The target was a cytoplasmic protein from Bacteroidia.

Target sequence: MNDLIPIKVECHSGYKADEYPTSFYWDKVRFDIKEIQDRWYQGDRNPDWPPANYFKVITTKNQHFLLKHDVKTDRWYLVVKGERLNLQV

Starting minibinder sequence: DLVPADLEMLSAEKLSDNRARFRFRADGREYTVVAEADEDTGIYTIRVDGYRVFILLLADGEVAVYRAYRPR

A model of the two together, with the target as the first chain:
């Protein structure tokens, strides 16, 4: 099961062309995107899956993130795997 | 439905490339947790007492950013 961290995303817009992320904020920390490695759309052919755009990005500090854009709500998220074990010491 | 929660990061110590020990305080209680980073994002995820904590470390082990959430 994946966790979703809410983020604020800034995009470059072209007319009728692609809208793609150029930076995002996690809290007050800004991340600048230098490369989009992959992008895909998960449509509404399955009513159990709300439509979303996904972007695999690399930041200017060489960090790799998966961004999710919920098309209906226009909200953006970082996608994180949430199934790691936590060990208290 | 998760809402932001207050959490004070007290320390972070890398144990390996993808493992670290975190000490933090929430609601007056201190926690010490060992967690693993996601291999793709590098984000550490901690689930304790209803909190979800997300942490990103710099290469030198300092905390770059963290946020905590809890259920509504």
């Amino acid at each position: 099961m994946n966790d979703l961290i809410p983020i604020k995303v800034e995009c470059h817009s072209g007319y009728k062309a692609d809208e793609y992320p150029t930076s995002f904020y996690w809290d007050k920390v800004r991340f600048d995107i230098k490369e989009i490695q992959d992008r895909w759309y998960q449509g509404d052919r399955n009513p159990d899956w709300p439509p979303a755009n996904y972007f695999k990005v690399i930041t200017t500090k060489n960090q790799h993130f998966l961004l999710k854009h919920d098309v209906k709500t226009d909200r953006w998220y970082l996608v994180v795997k949430g199934e790691r074990l936590n060990l208290q010491v | 439905d998760l809402v932001p929660a207050d959490l004070e990061m007290l320390s972070a110590e890398k144990l390996s490339d993808n493992r670290a020990r975190f000490r933090f305080r929430a609601d007056g209680r201190e926690y010490t947790v060992v967690a693993e980073a996601d291999e793709d994002t590098g984000i550490y995820t901690i689930r304790v007492d209803g909190y979800r904590v997300f942490i990103l470390l710099l290469a030198d082990g300092e905390v770059a950013v963290y946020r905590a959430y809890r259920p509504r």

All structures and binding outcomes described here were computed, not measured.

In simulations of the complex, the E36R/D38P/F54N variant bound less favorably than the starting design. No reliable binding geometry emerged. Binder Phe54 had rested against target Asp3, Ile5 and Trp26, whereas binder Glu36 and Asp38 had only grazed the target. Losing the aromatic ring was a plausible cause, although it was not tested alone.

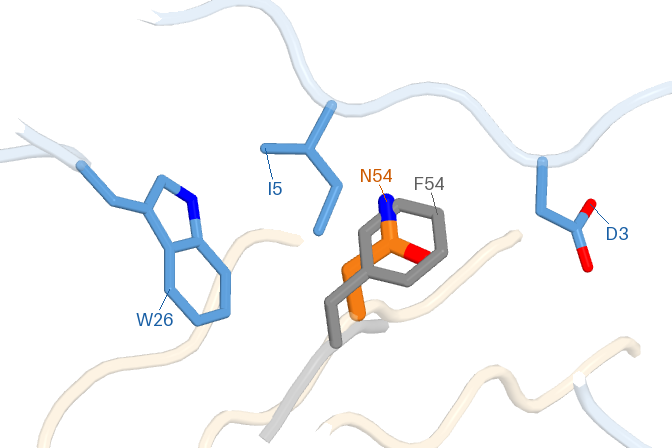
F54N is shown near target Asp3, Ile5 and Trp26, with the old side chain gray, the new one orange and target residues blue, as in all close-ups. The close-ups each come from a single predicted structure, whose polar contacts are dashed; the description keeps to bonds found in a majority of the models.

For E13T/E62T/V65P, predicted binding was about level with the starting design, still the current lead. Binder positions 13 and 62 made no lasting contact before or after. On strand 7, proline kept valine's nonpolar contacts with target Trp26 and Val29, although binder strand 4 lost its hold on target Asn86 and Val89.

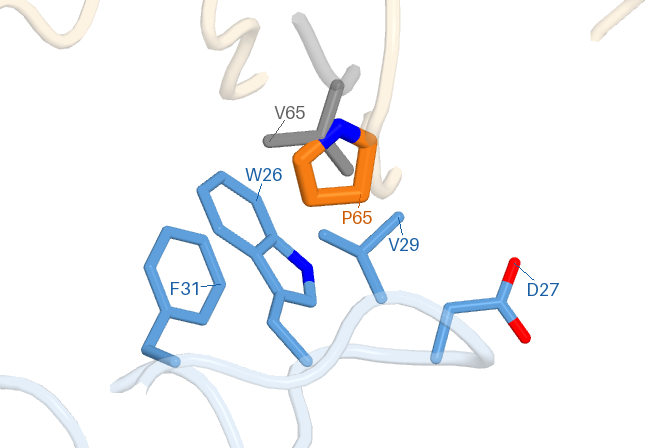
V65P is shown with target Trp26, Asp27, Val29 and Phe31.

With R47Y/L56Q/R67K, the modelled interaction was undermined. The binder could not be placed with confidence. Its Arg47 and Arg67 had formed salt bridges with target Asp3 and Asp27, respectively, and its Leu56 had lain against target Trp26 and Phe31. Removing a charge, shortening a basic side chain or putting an amide beside aromatic rings could each have contributed.

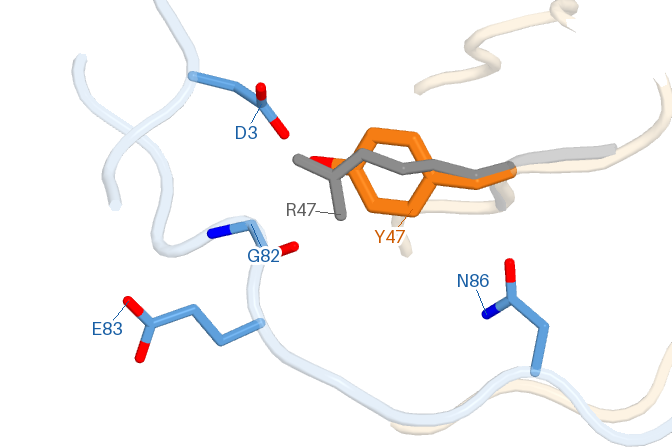
R47Y is overlaid on the earlier pose, near target Asp3, Gly82, Glu83 and Asn86.

Carrying G42N/T45V/V65G, the binder was essentially unchanged in predicted binding. Its Asn42 brushed target Gln63 and His64, and its Val45 met target Val80 more closely than threonine had. Binder Gly65 gave up target Val29 and most of the contact with Trp26, so gains and losses may have cancelled.

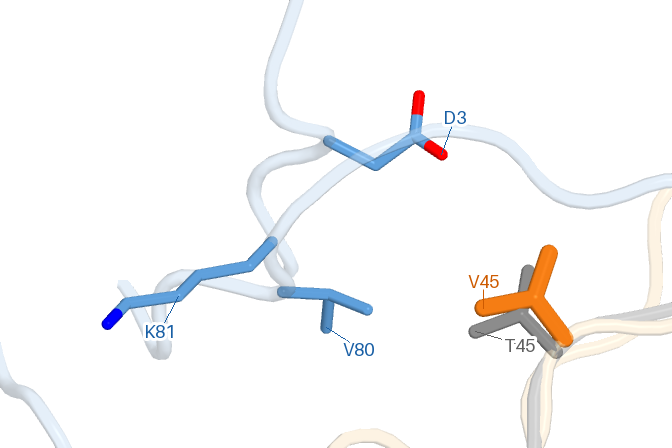
T45V is shown with target Asp3, Val80 and Lys81.

For T45V/Y69E, predicted binding improved, and this variant became the current lead. The contacts offered little explanation. Binder position 45, on strand 5, still touched the target only lightly, and position 69 traded faint contacts with target Ile5 and Pro6 for one with Leu4. Binder Arg67 gained target Pro6 but lost its salt bridge to Asp27, suggesting that this charge pair was dispensable.

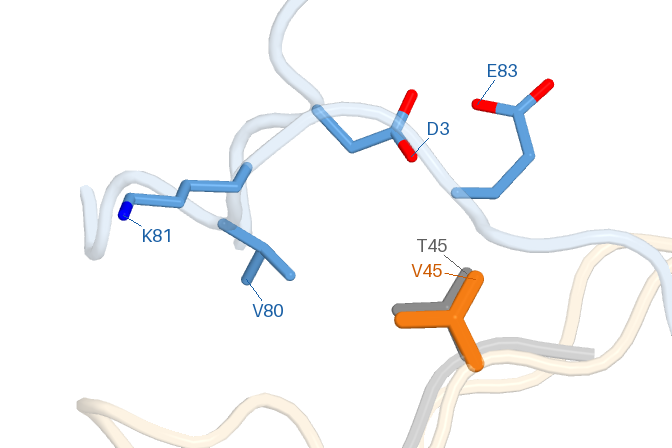
T45V is shown with target Asp3, Val80, Lys81 and Glu83.

In the L56M/R67E variant, the computed interaction was greatly weakened. Its binding mode was unresolved. Binder Leu56 had contacted target Trp26 and Phe31, and binder Arg67 had contacted target Pro6. Reversing the charge near target Asp27 may have been unfavorable, but that effect could not be separated from that of the more flexible methionine.

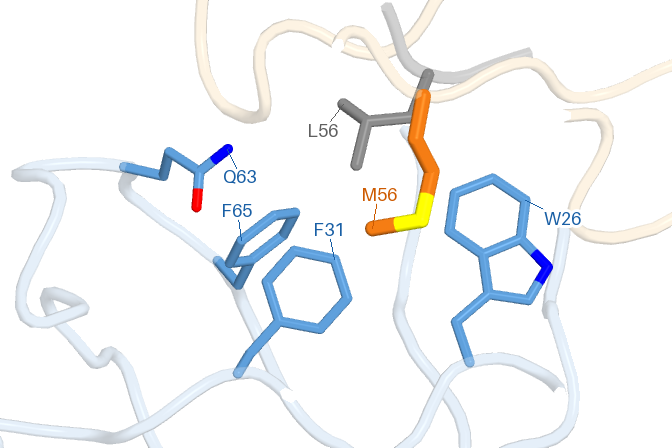
L56M is overlaid on the earlier pose, near target Trp26, Phe31, Gln63 and Phe65.

In simulations, the V65A variant bound far less favorably than the current lead. No dependable pose was found. Binder Val65 had covered target Trp26 and Val29, but lost bulk was an insufficient explanation, since glycine had been tolerated here alongside other swaps. The contacts left the discrepancy unexplained.

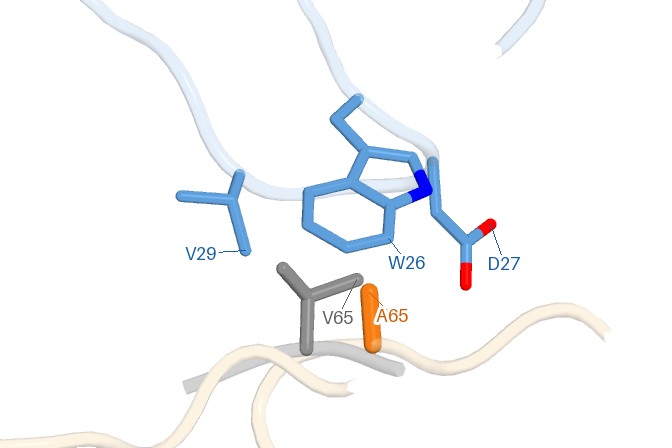
V65A is shown with target Trp26, Asp27 and Val29.

With R52Y, predicted binding went down. Binder Arg52, on strand 6, had formed a salt bridge with target Asp3. The neutral tyrosine made no persistent contact and the binder docked differently, suggesting that the charge pair helped to position it.

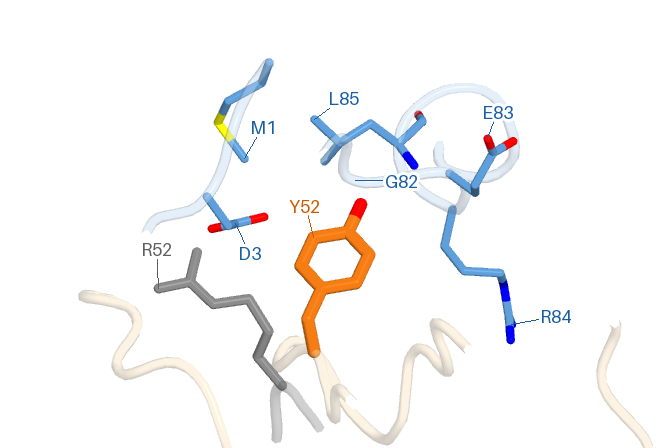
R52Y is shown with target Met1, Asp3, Gly82, Glu83, Arg84 and Leu85.

The V45W swap undermined the modelled interaction. Where valine had made only glancing contacts, tryptophan hydrogen-bonded to target Asp3, lay against Gly82 and Glu83, and paired its backbone with Arg84. However, the binder shifted, its Arg47 lost the salt bridge to target Asp3, and its Thr41 left target Phe65. The bulky ring appeared to displace more useful contacts than it made.

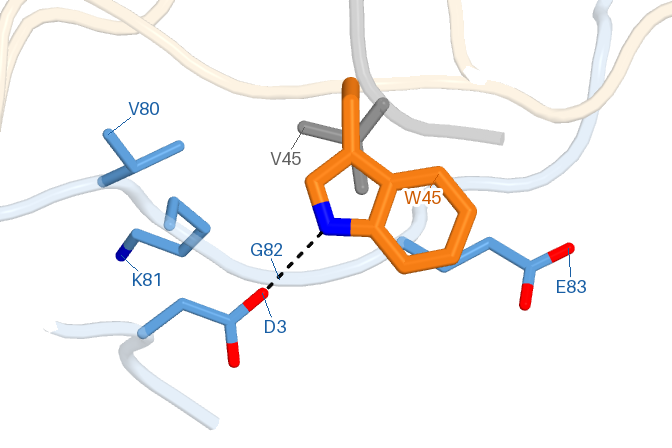
V45W is shown with target Asp3, Val80, Lys81, Gly82 and Glu83.

Carrying G42D, the binder showed improved predicted binding and became the current lead. Glycine in this binder loop had made no stable contact, whereas aspartate hydrogen-bonded to the backbone of target His64 through both its main chain and its side chain. Binder Asp38 also engaged target Val80 and Lys81, and binder Val45 settled against Val80. A less flexible residue with a hydrogen-bond acceptor probably anchored the loop.

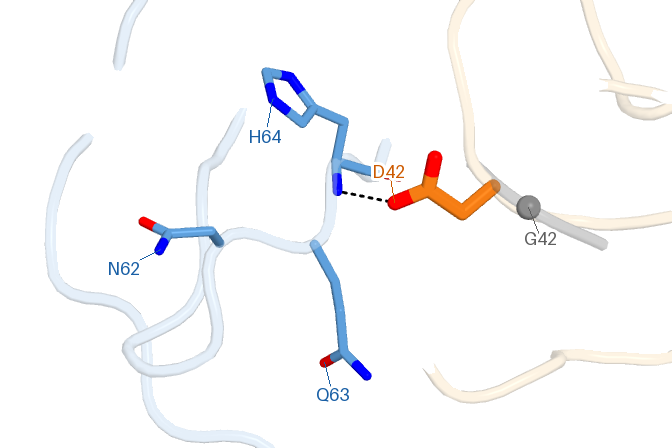
G42D is shown with target Asn62, Gln63 and His64.

For R19Q/I55T/R67S, predicted binding deteriorated sharply. The binder's placement became uncertain. Its Arg19 had been free of steady contacts and its Ile55 had only skimmed target Trp26, but its Arg67 had lain along target Pro6 and Trp26. Serine would be too short to cover that surface, although the other swaps may also have mattered.

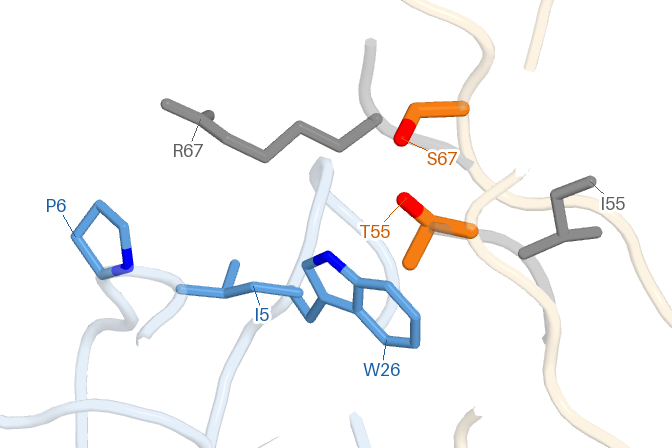
R67S and I55T are shown with target Ile5, Pro6 and Trp26.

In the I43N/F54Q variant, the computed interaction was severely weakened. No well-defined complex was obtained. Binder Ile43 had contacted target Trp26, Phe65, Leu78 and Val80, while binder Phe54 had contacted target Asp3, Ile5, Trp26 and Val80. Polar amides were probably poor partners for this largely hydrophobic patch.

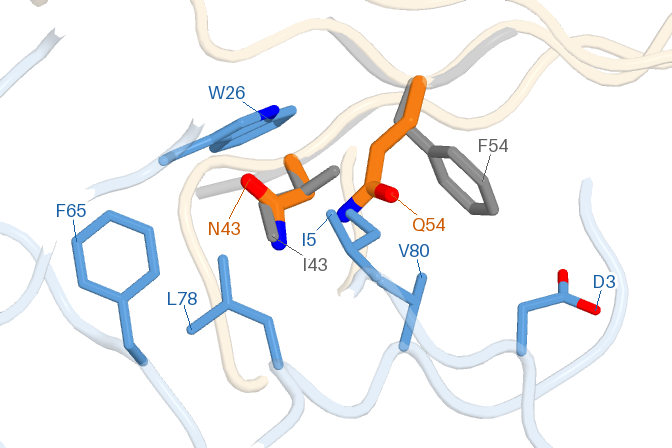
I43N and F54Q are overlaid on the earlier pose, near target Asp3, Ile5, Trp26, Phe65, Leu78 and Val80.

In simulations, the V33H/R47L variant bound much less favorably than the current lead. Binder position 33 lost touch with target Asn86. Binder Leu47 merely grazed target Glu83, forfeiting arginine's salt bridge to Asp3 and backbone hydrogen bond to Asn86. The backbone pairing of binder Val34 with target Leu87 also disappeared, consistent with a loosening of this edge of the interface.

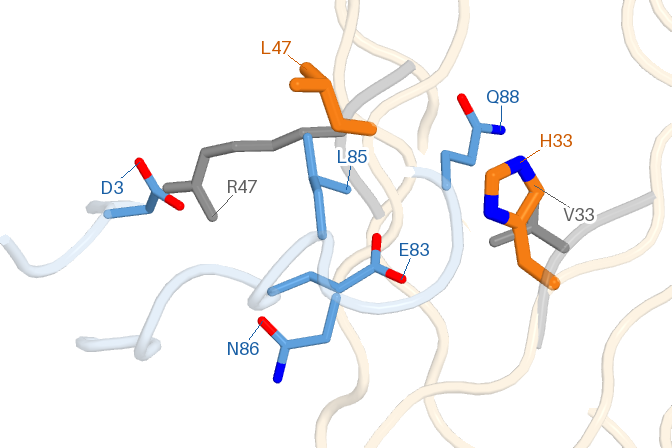
R47L and V33H are shown with target Asp3, Glu83, Leu85, Asn86 and Gln88.

With R19K, predicted binding stayed roughly flat. Neither side chain at this position on binder strand 3 consistently reached the target, and the charge was conserved. A salt bridge appeared between binder Asp40 and target Lys56 without evident benefit.

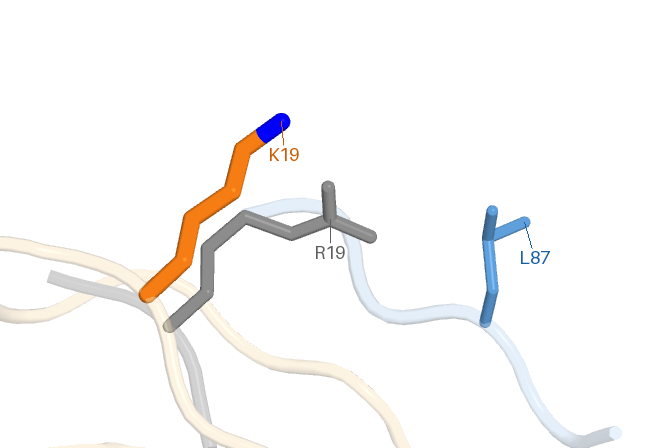
R19K is shown with target Leu87.

With I43V/R52E/L56M, the modelled interaction suffered. The shorter binder Val43 kept target Phe65 and Val80 but lost Trp26 and Leu78. Binder Glu52 replaced the salt bridge to target Asp3 with a probably repulsive pairing of like charges, while binder Met56 retained leucine's aromatic partners. The pose shifted, and binder strand 4 paired with the target's tail in a different register.

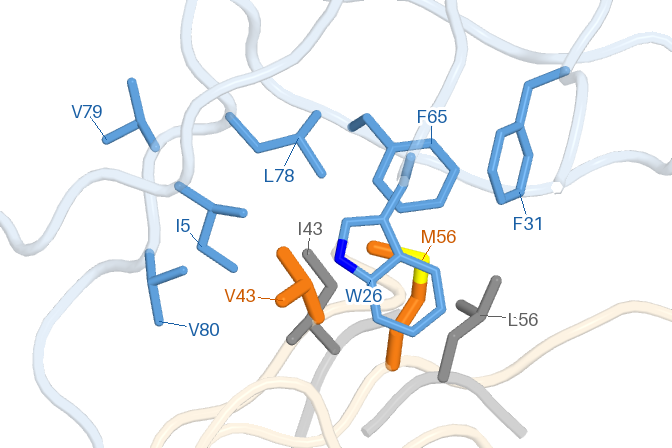
I43V and L56M are shown with target Ile5, Trp26, Phe31, Phe65, Leu78, Val79 and Val80.

Carrying R19K/D42I/R67K, the binder was heavily impaired in predicted binding. It adopted no convincing pose. Because R19K alone had been neutral, the other swaps were the likelier causes. Isoleucine could not reproduce the side-chain hydrogen bond from binder Asp42 to target His64, and lysine lacked the flat guanidinium group of binder Arg67, which had bordered target Pro6 and Trp26.

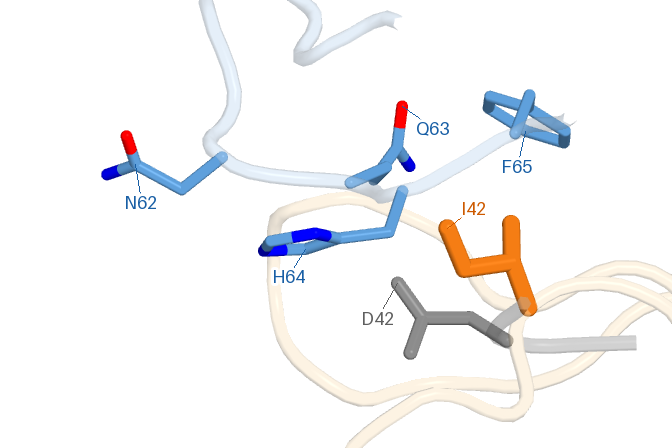
D42I is overlaid on the earlier pose, near target Asn62, Gln63, His64 and Phe65.

For E36L/F54Y/E62S, predicted binding improved, making this variant the current lead. Binder Tyr54 kept all of phenylalanine's contacts and added a hydrogen bond to target Asp3, as its hydroxyl allowed. On strand 4, Leu36 lay against target Arg84, which glutamate had only brushed, and Val34 gained contact with target Leu87 and Val89. Binder position 62 remained uninvolved. The swaps at 36 and 54 plausibly contributed, but neither was isolated.

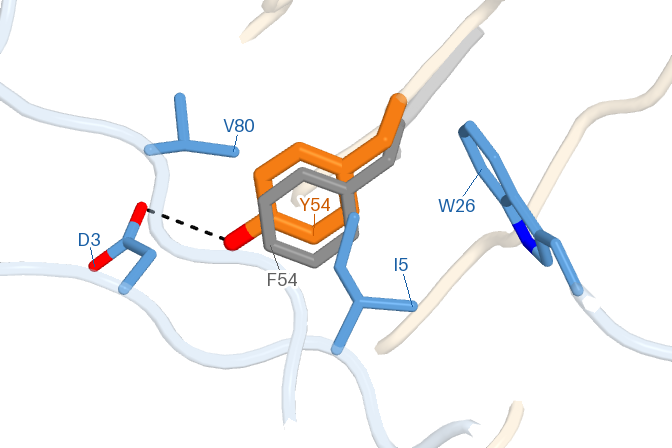
F54Y is shown with target Asp3, Ile5, Trp26 and Val80.

In the L56I variant, the computed interaction was weakened. Like leucine, isoleucine contacted target Trp26, Phe31 and Phe65, but binder Ile43 lost Trp26. New contacts with target Gln63 and Lys81 did not compensate. Branching closer to the backbone may have disturbed the fit within the hydrophobic cluster.

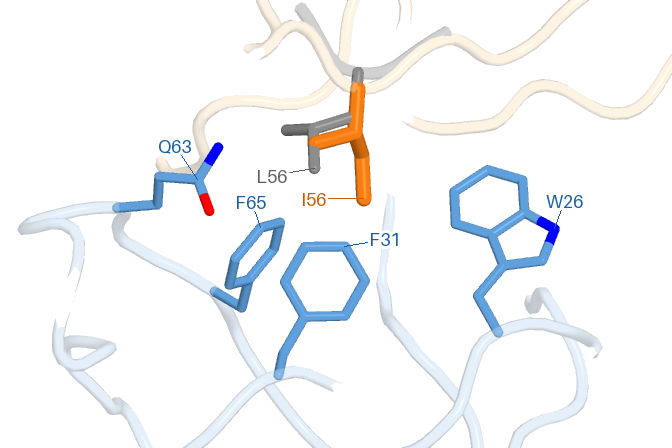
L56I is shown with target Trp26, Phe31, Gln63 and Phe65.

The best design overall carried E36L, G42D, T45V, F54Y, E62S and Y69E. Its interface was modelled with confidence, and its predicted binding was far better than that of the starting design.

Final sequence: DLVPADLEMLSAEKLSDNRARFRFRADGREYTVVALADEDTDIYVIRVDGYRVYILLLADGSVAVYRAERPR

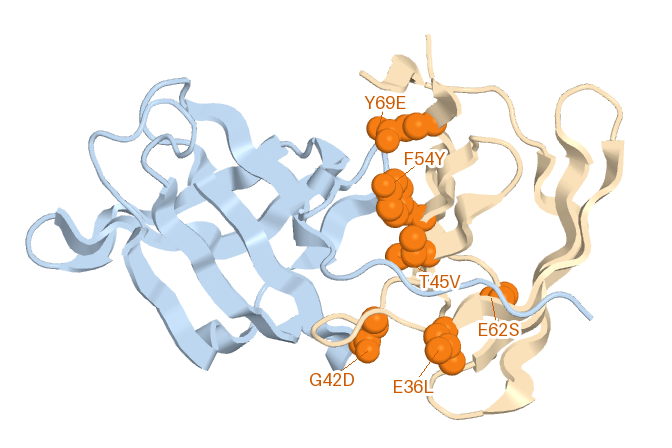
The final complex is shown with the target pale blue, the binder pale orange and side chains that differ from the start as orange spheres.

The predictions favored a binder that covered the target's hydrophobic patch around Trp26, Phe31, Phe65 and Val80 with isoleucine at 43, an aromatic ring at 54 and leucine at 56. Target Asp3 was best served by binder Arg47 and Arg52, together with the hydroxyl of Tyr54. At the margins, the preferred arrangement had binder Asp42 bonded to the backbone of target His64, binder Val34 paired with target Leu87, and binder Leu36 against target Arg84. Valine remained the safest choice at binder position 65, despite mixed results. Every variant that replaced binder Arg67, beside target Pro6 and Trp26, fared worse, though each carried other swaps too.

The predictions disfavored polar amides over the hydrophobic patch, neutral or acidic replacements for the arginines facing target Asp3, and a bulky ring at binder position 45. Even conservative swaps in the hydrophobic cluster could be costly, and added contacts were of little value when established ones were lost.